Q: How does a binder grip a surface made largely of helical alanines, which offer little but methyl groups, with glutamates alongside? That is the problem on this glyoxalase/fosfomycin resistance/dioxygenase domain-containing protein from Pseudomonadota.

The target: MIGYVTIGSNDITRSCAFFDAAFEPLGYKRTFEGGGWAGYGPDGKKEGLEIYLATPENGQTACLGNGSMLAFKASSRAAVEAFHAAALAAGGTDEGAPGVRGESDPPFYGAYVRDPEGNKFCAYFKG

The starting binder, a nanobody: DVQLQASGGGSVQAGGSLRLSCVASQNLSASTVMGWYRQVPGSQRERVALIYKDSTVYAGSVEGRFTISRDNAKNSIYLQMNNLKPEDSAVYYCRALSDSDYWGQGTQVTVSS

Co-folded model of the target and the binder:
């Protein structure tokens, strides 16, 4: 249903350094960078759900959507842990360490970070 | 099945140092997340340090004083603990998380003032 997603950035190079690291345990790799954009796809392929980084089209500073968050599906609890560790090491901010959240069945195992721009993200596993 | 053997605990005075070791019984994949946790009686086990490939994460209370490292050739991780404080006293557990979640038996660290 969602075709692609764009994440705002004020520094594409810095954002790429972060997302290269954070997406690696989720199986996403950079597909391109240039012209105020970068792209990520499964195994570095331009297929499936693609994720883009972009400077704002209107030329103004990218800003946070307070209360907005993208949640990425992880293949395992290990991938959730690795996402959190890699994101923090790459300049992200901790917004919730890996752990079980809520009472769903199967359990929702999630971790939360912010990128260097302050955008909030989740990686989770429901196994 | 993976067995984790933790060692290196002991008693030291505040300001002292200890180095914890954790040896895995078999080679672990590069995608394995490893780390150290600690538990004080009556409290929940808390995360101290994690390592995934070259990425390391520390609890705020130990950052700058503790260093996690990994030696893949020896199937081992280490926790170098410097400038120890009484608040660091706990049982320290190593963890390896891959397809399964493995824990070591723990090693006691006691820091007296």
């Amino acid at each position: 249903m969602i075709g692609y997603v764009t994440i705002g950035s004020n520094d594409i190079t810095r954002s790429c350094a972060f997302f290269d690291a954070a997406f690696e345990p989720l199986g996403y790799k950079r597909t391109f960078e240039g012209g105020g954009w970068a792209g990520y796809g499964p195994d570095g392929k331009k297929e499936g759900l693609e994720i883009y980084l972009a400077t704002p089209e209107n030329g103004q500073t990218a800003c946070l959507g307070n209360g907005s968050m993208l949640a990425f599906k992880a293949s395992s609890r290990a991938a959730v842990e690795a996402f959190h560790a890699a994101a923090l090491a790459a300049g992200g901010t901790d917004e919730g360490a890996p752990g079980v959240r809520g009472e769903s069945d199967p359990p929702f195992y999630g971790a939360y970070v912010r990128d260097p721009e302050g955008n909030k993200f989740c990686a989770y596993f429901k196994g | 099945d993976v067995q984790l053997q933790a060692s290196g605990g002991g008693s030291v005075q505040a300001g002292g140092s200890l180095r914890l070791s954790c040896v895995a019984s078999q080679n672990l994949s590069a995608s394995t997340v490893m780390g150290w946790y600690r538990q004080v009686p009556g409290s929940q086990r808390e995360r101290v340090a994690l390592i995934y490939k070259d990425s390391t994460v520390y609890a705020g209370s130990v950052e700058g004083r503790f260093t996690i490292s990994r030696d893949n050739a020896k199937n081992s991780i280490y926790l170098q603990m410097n400038n120890l404080k009484p608040e660091d006293s706990a049982v320290y557990y190593c963890r390896a998380l891959s397809d399964s979640d493995y824990w070591g038996q723990g090693t006691q660290v006691t820091v007296s003032s």

A: The structures and binding effects here, however plausible, are only computed predictions. Numbering runs sequentially along each chain. The binder starts with Lys53 paired with target Glu24, Arg47 and Arg95 paired with target Glu81, and hydrophobic side chains against the helices.

Q: What would you expect K53H+S55Y+S98R to do to binding? Binder Lys53 has that salt bridge, Ser55 grazes target Ala85, Ala86 and Ala89, and Ser98 grazes Ala78.

A: Probably weaken it, so the start remains the current lead. No reliable pose emerges. Histidine is shorter and mostly neutral, so the bridge may be lost, but the three swaps cannot be separated.

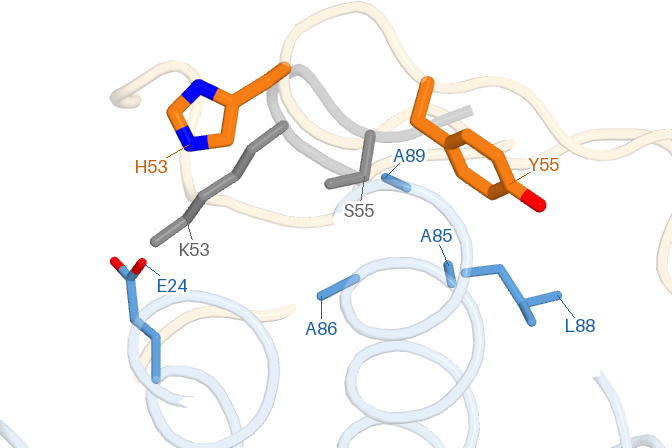
S55Y and K53H near target Glu24, Ala85, Ala86 and Ala89, with old side chains gray, new ones orange and target residues blue. Dashes in these pictures mark polar contacts in a single prediction; the text goes by what most predictions agree on, which may be fewer bonds.

Q: With V33T+S98G, would the complex be more or less stable? Binder Val33, in CDR1, rests on target Glu81 and Ala82, and Ser98 skims Ala78.

A: Far less stable, by prediction, with no dependable pose. Threonine may bury a hydroxyl unfavorably, or glycine may loosen CDR3.

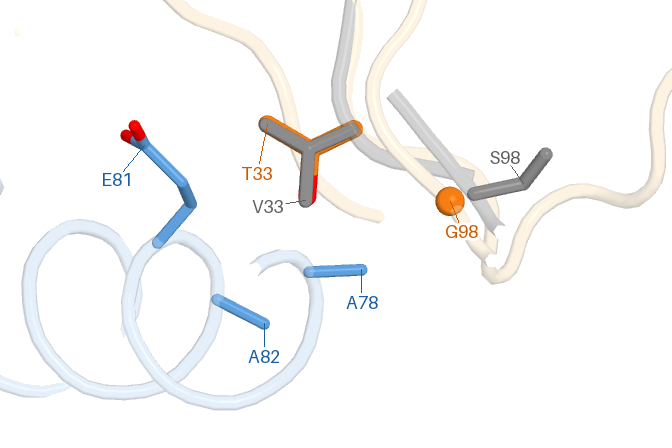
V33T and S98G overlaid on the earlier pose, near target Ala78, Glu81 and Ala82.

Q: Can T56L+L97S be regarded as beneficial? Binder Thr56 brushes target Ala89, while Leu97 in CDR3 lies against Arg77, Ala78 and Glu81.

A: Yes, it is predicted to help, and it becomes the current lead. Leu56 makes no lasting contact and Ser97 only brushes Ala78, while binder Val33 shifts from Glu81 to Ala78. Perhaps the smaller residue lets the binder settle differently.

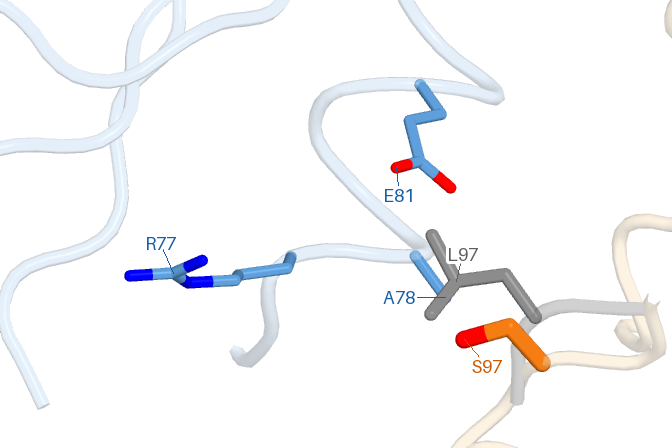
L97S near target Arg77, Ala78 and Glu81.

Q: Does Y52V+S98I retain less affinity than the current lead? Binder Tyr52, in CDR2, hydrogen-bonds to target Glu24 and packs against Pro25 and Ala82. Ser98 skims Ser76 and Ala78.

A: Yes, far less is predicted, and the pose is uncertain. Valine probably cannot span what the ring covers, though Ile98 may contribute.

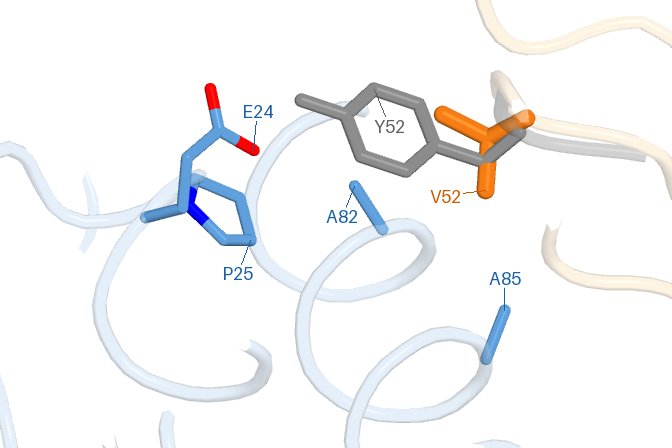
Y52V overlaid on the earlier pose, near target Glu24, Pro25 and Ala82.

Q: Does A30D+L56I+S97L raise, lower or preserve binding? Binder Ala30 and Leu56 have no stable contacts, and Ser97 brushes target Ala78.

A: It lowers predicted binding. Asp30 stays clear, Ile56 grazes Ala89, and Leu97 meets Ala78 and Glu81. Binder Val33 returns from Ala78 to Glu81, and Ser55 moves from Ala85 to Ala86. Val33's reversal suggests that bulk at 97 affects how the binder sits.

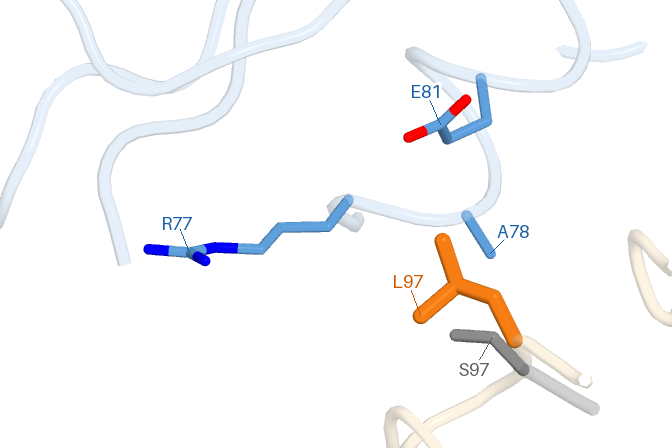
S97L near target Arg77, Ala78 and Glu81.

Q: What would you expect from T32I+S98D? Binder Thr32 holds no steady contact, and Ser98 lightly touches target Ser76 and Ala78.

A: Probably stronger binding, and both swaps join the current lead. Ile32 stays off the target and Asp98 keeps the same light touches, so the contacts do not explain the gain.

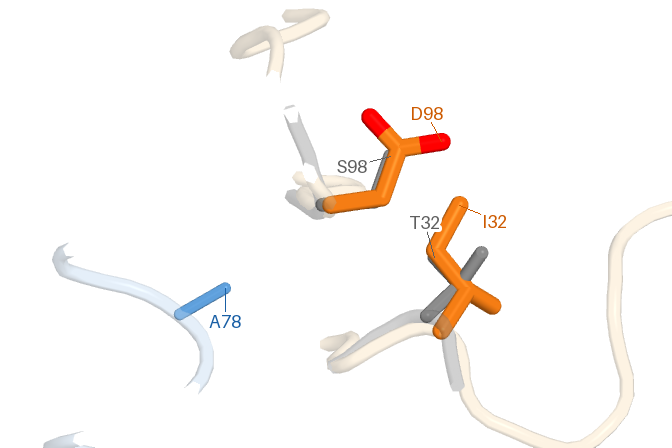
S98D and T32I near target Ala78.

Q: Would S55K+V57I+S97G make the complex more or less stable? Binder Ser55 and Val57 both sit on target Ala85, and Ser97 brushes Ala78.

A: Much less stable in the prediction, which finds no convincing pose. Lysine's charge may suit the alanines poorly, though crowding by isoleucine or glycine's flexibility could also matter.

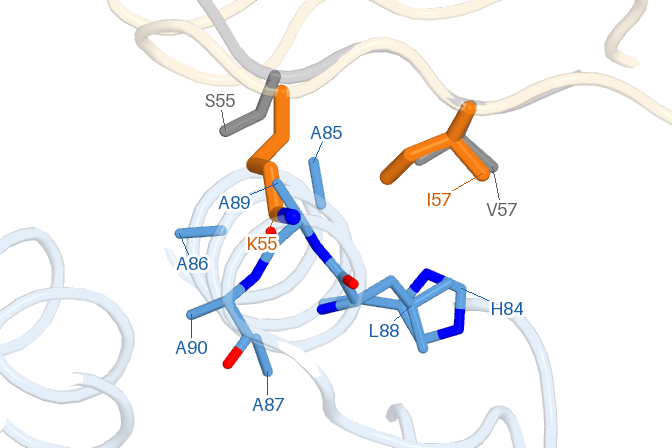
V57I and S55K overlaid on the earlier pose, near target His84 through Ala90.

Q: Is S55F+S100D beneficial for engaging the target? Binder Ser55 rests on target Ala85, and Ser100 in CDR3 has no regular contact.

A: No, it is predicted to be strongly detrimental. With the pose unresolved, either the new ring or the added negative charge could be responsible.

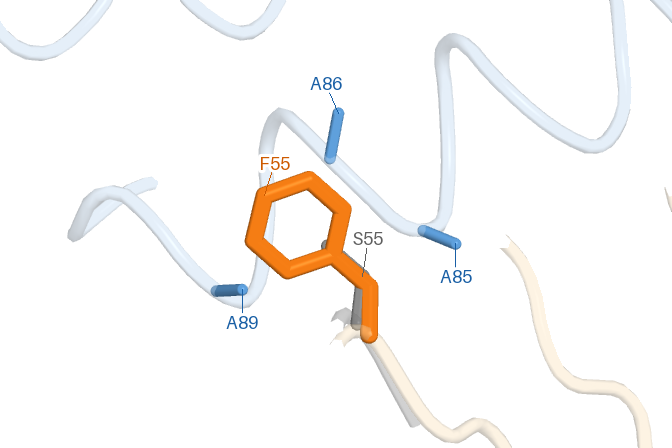
S55F near target Ala85, Ala86 and Ala89.

Q: Does S31A+S55F+L56P retain less affinity than the current lead? Binder Ser55 rests on target Ala85, while Ser31 and Leu56 make no lasting contact.

A: No, it is predicted to hold more, and it becomes the current lead. Phe55 covers Ala85, Ala86 and Ala89, while Ala31 and Pro56 stay off the target. Binder Tyr52 gains Ala86 but loses its hydrogen bond to Glu24. A flat ring plausibly suits those methyl groups. Since Phe55 also appears in the previous variant, its company matters: Asp100 may hurt there, or Pro56 may shape the loop here.

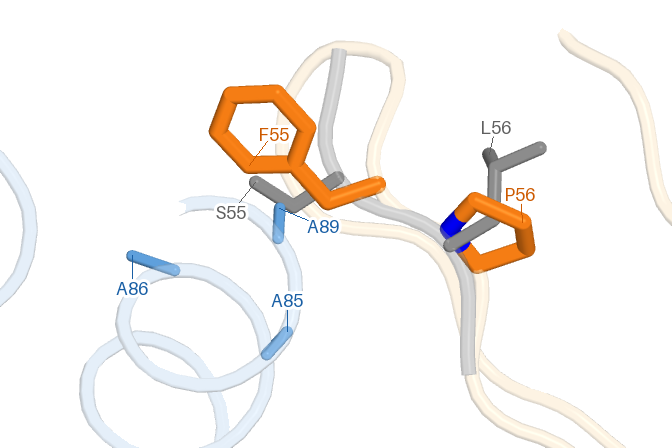
S55F and L56P near target Ala85, Ala86 and Ala89.

Q: Does V57W+R95K raise, lower or preserve binding? Binder Val57 contacts target Ala85, and Arg95 in CDR3 forms a salt bridge with Glu81.

A: It sharply lowers predicted binding. Trp57 lies on target Ala97 instead, and Lys95 has no steady partner. Charge alone seems insufficient without arginine's reach and shape, although the bulky tryptophan could also disturb the bridge.

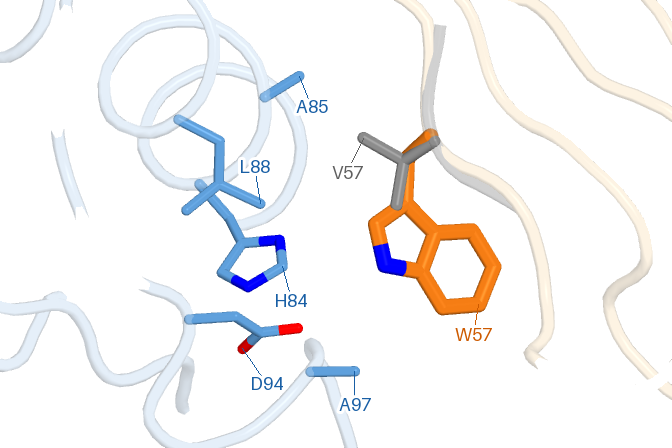
V57W near target Ala85, Leu88 and Ala97.

Q: What would you expect of V33M+F55W+R95K? Binder Val33 now touches target Ala78, Glu81 and Ala82, Phe55 covers its three alanines, and Arg95 pairs with Glu81.

A: Probably far weaker binding, with no trustworthy pose. Lys95 is again suspect, and the two larger side chains may not fit.

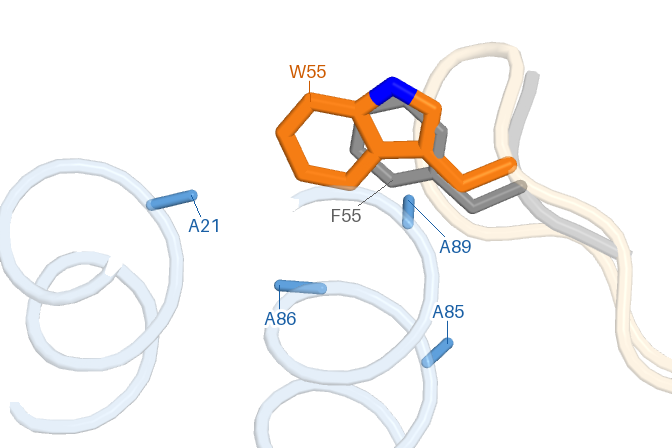
F55W near target Ala85, Ala86 and Ala89.

Q: With Y52F+R95I, is the complex more or less stable? Binder Tyr52 lies against target Pro25, Ala82 and Ala86, and Arg95 bridges to Glu81.

A: Far less stable, as modelled, and the binder cannot be placed reliably. Phenylalanine keeps the ring, whereas isoleucine cannot form a salt bridge, making it the likelier cause.

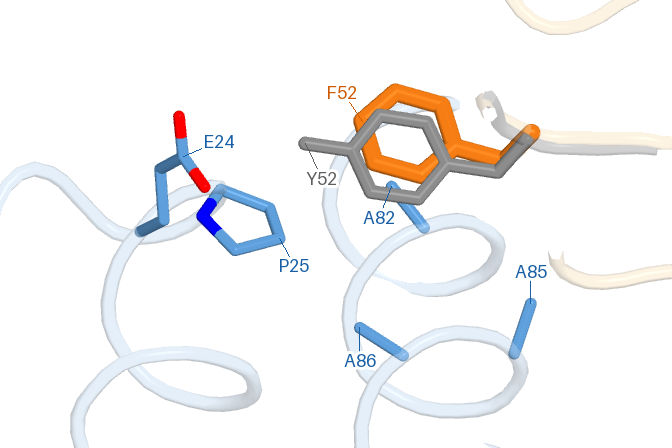
Y52F overlaid on the earlier pose, near target Pro25, Ala82 and Ala86.

Q: Can Y52F+K53T be considered beneficial? Binder Tyr52 has those same contacts, and Lys53 pairs with target Glu24.

A: No, it is predicted to be very detrimental, with no settled pose. Threonine lacks lysine's charge and length. Both Phe52 variants also remove a bridging residue, so the value of tyrosine's hydroxyl stays unknown.

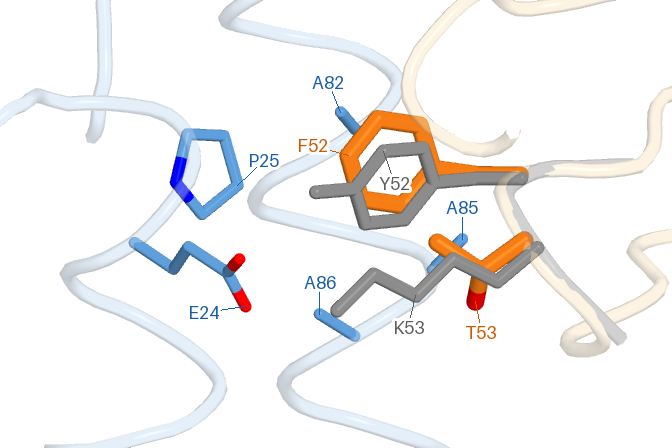
Y52F and K53T overlaid on the earlier pose, near target Glu24, Pro25 and Ala82.

Q: Does Y52E+S97G+D98I retain less affinity? Binder Tyr52 packs against target Pro25, Ala82 and Ala86, Ser97 skims Ala78, and Asp98 skims Ser76 and Ala78.

A: Yes, far less is expected, and the pose is unclear. A carboxylate probably suits this nonpolar spot near Glu24 badly, though both CDR3 swaps also appear in other losing variants.

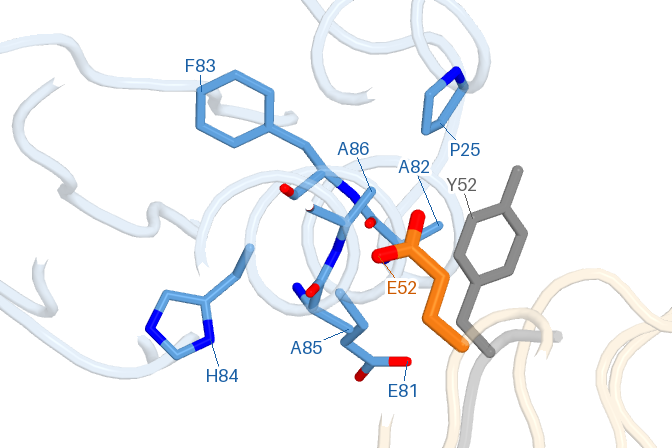
Y52E overlaid on the earlier pose, near target Pro25, Ala82 and Ala86.

Q: Does L50E+F55L raise, lower or preserve binding? Binder Leu50 leans on target Glu81, and Phe55 on Ala85, Ala86 and Ala89.

A: It greatly lowers predicted binding, leaving no credible pose. Glu50 may repel Glu81, and leucine may cover the alanines less well.

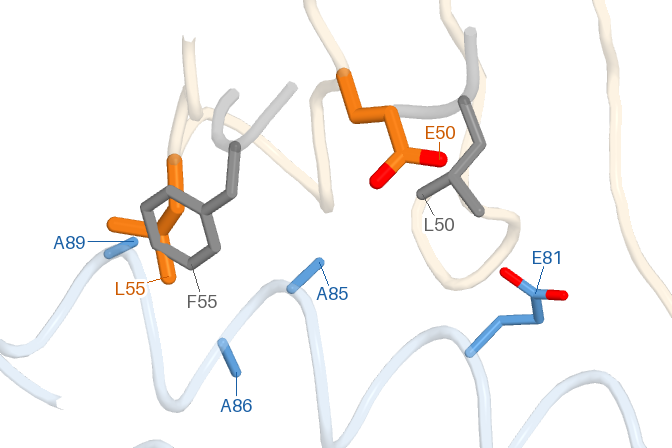
F55L and L50E near target Glu81, Ala85, Ala86 and Ala89.

Q: What would you expect Y52L+F55W to do? Binder Tyr52 contacts target Pro25, Ala82 and Ala86, and Phe55 contacts Ala85, Ala86 and Ala89.

A: Probably weaken binding severely, and no firm pose is found. Leucine gives up a flat ring and tryptophan enlarges one, so either could spoil the fit.

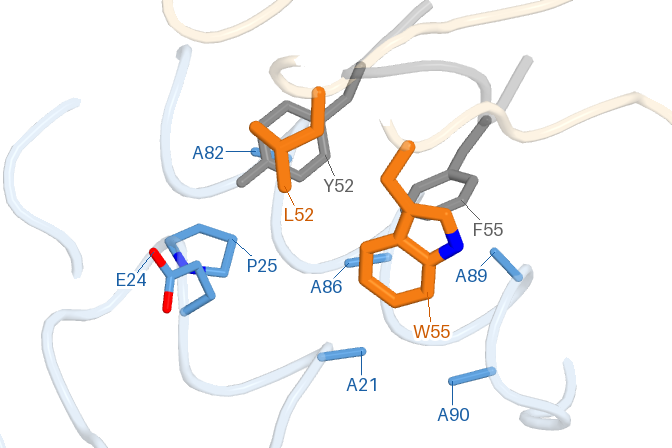
Y52L and F55W near target Pro25, Ala82, Ala86 and Ala89.

Q: Which design is best overall?

A: The one carrying S31A+T32I+S55F+T56P+L97S+S98D, predicted to be far better than the start, with a confidently modelled interface.

Its sequence: DVQLQASGGGSVQAGGSLRLSCVASQNLSAAIVMGWYRQVPGSQRERVALIYKDFPVYAGSVEGRFTISRDNAKNSIYLQMNNLKPEDSAVYYCRASDDSDYWGQGTQVTVSS

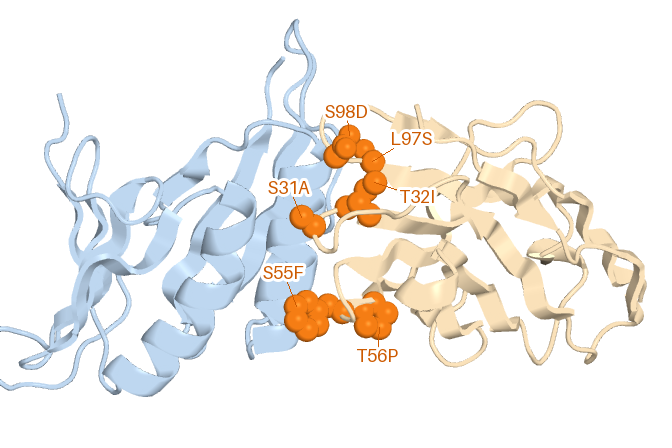
The final complex, target pale blue and binder pale orange, with side chains that differ from the start as orange spheres.

Q: What does this target want from a binder?

A: The predictions favor nonpolar cover for the alanines and long, positive partners for the glutamates. On the binder, that means rings at Tyr52, over target Pro25, Ala82 and Ala86, and at Phe55, over Ala85, Ala86 and Ala89, here with Pro56 beside it. Compact Val33 and Val57 and nonpolar Leu50 complete the packing. Lys53 pairs with target Glu24 and Arg95 with Glu81, while framework Arg47 now hydrogen-bonds to target Tyr109 and the backbone of Pro98. Serine is favored at binder position 97.

The predictions disfavor replacing Lys53 or Arg95, putting charges at binder positions 50, 52 or 55, tryptophan at 55 or 57, and glycine at 97 or 98. Every variant combines swaps, so each single-position preference remains an inference.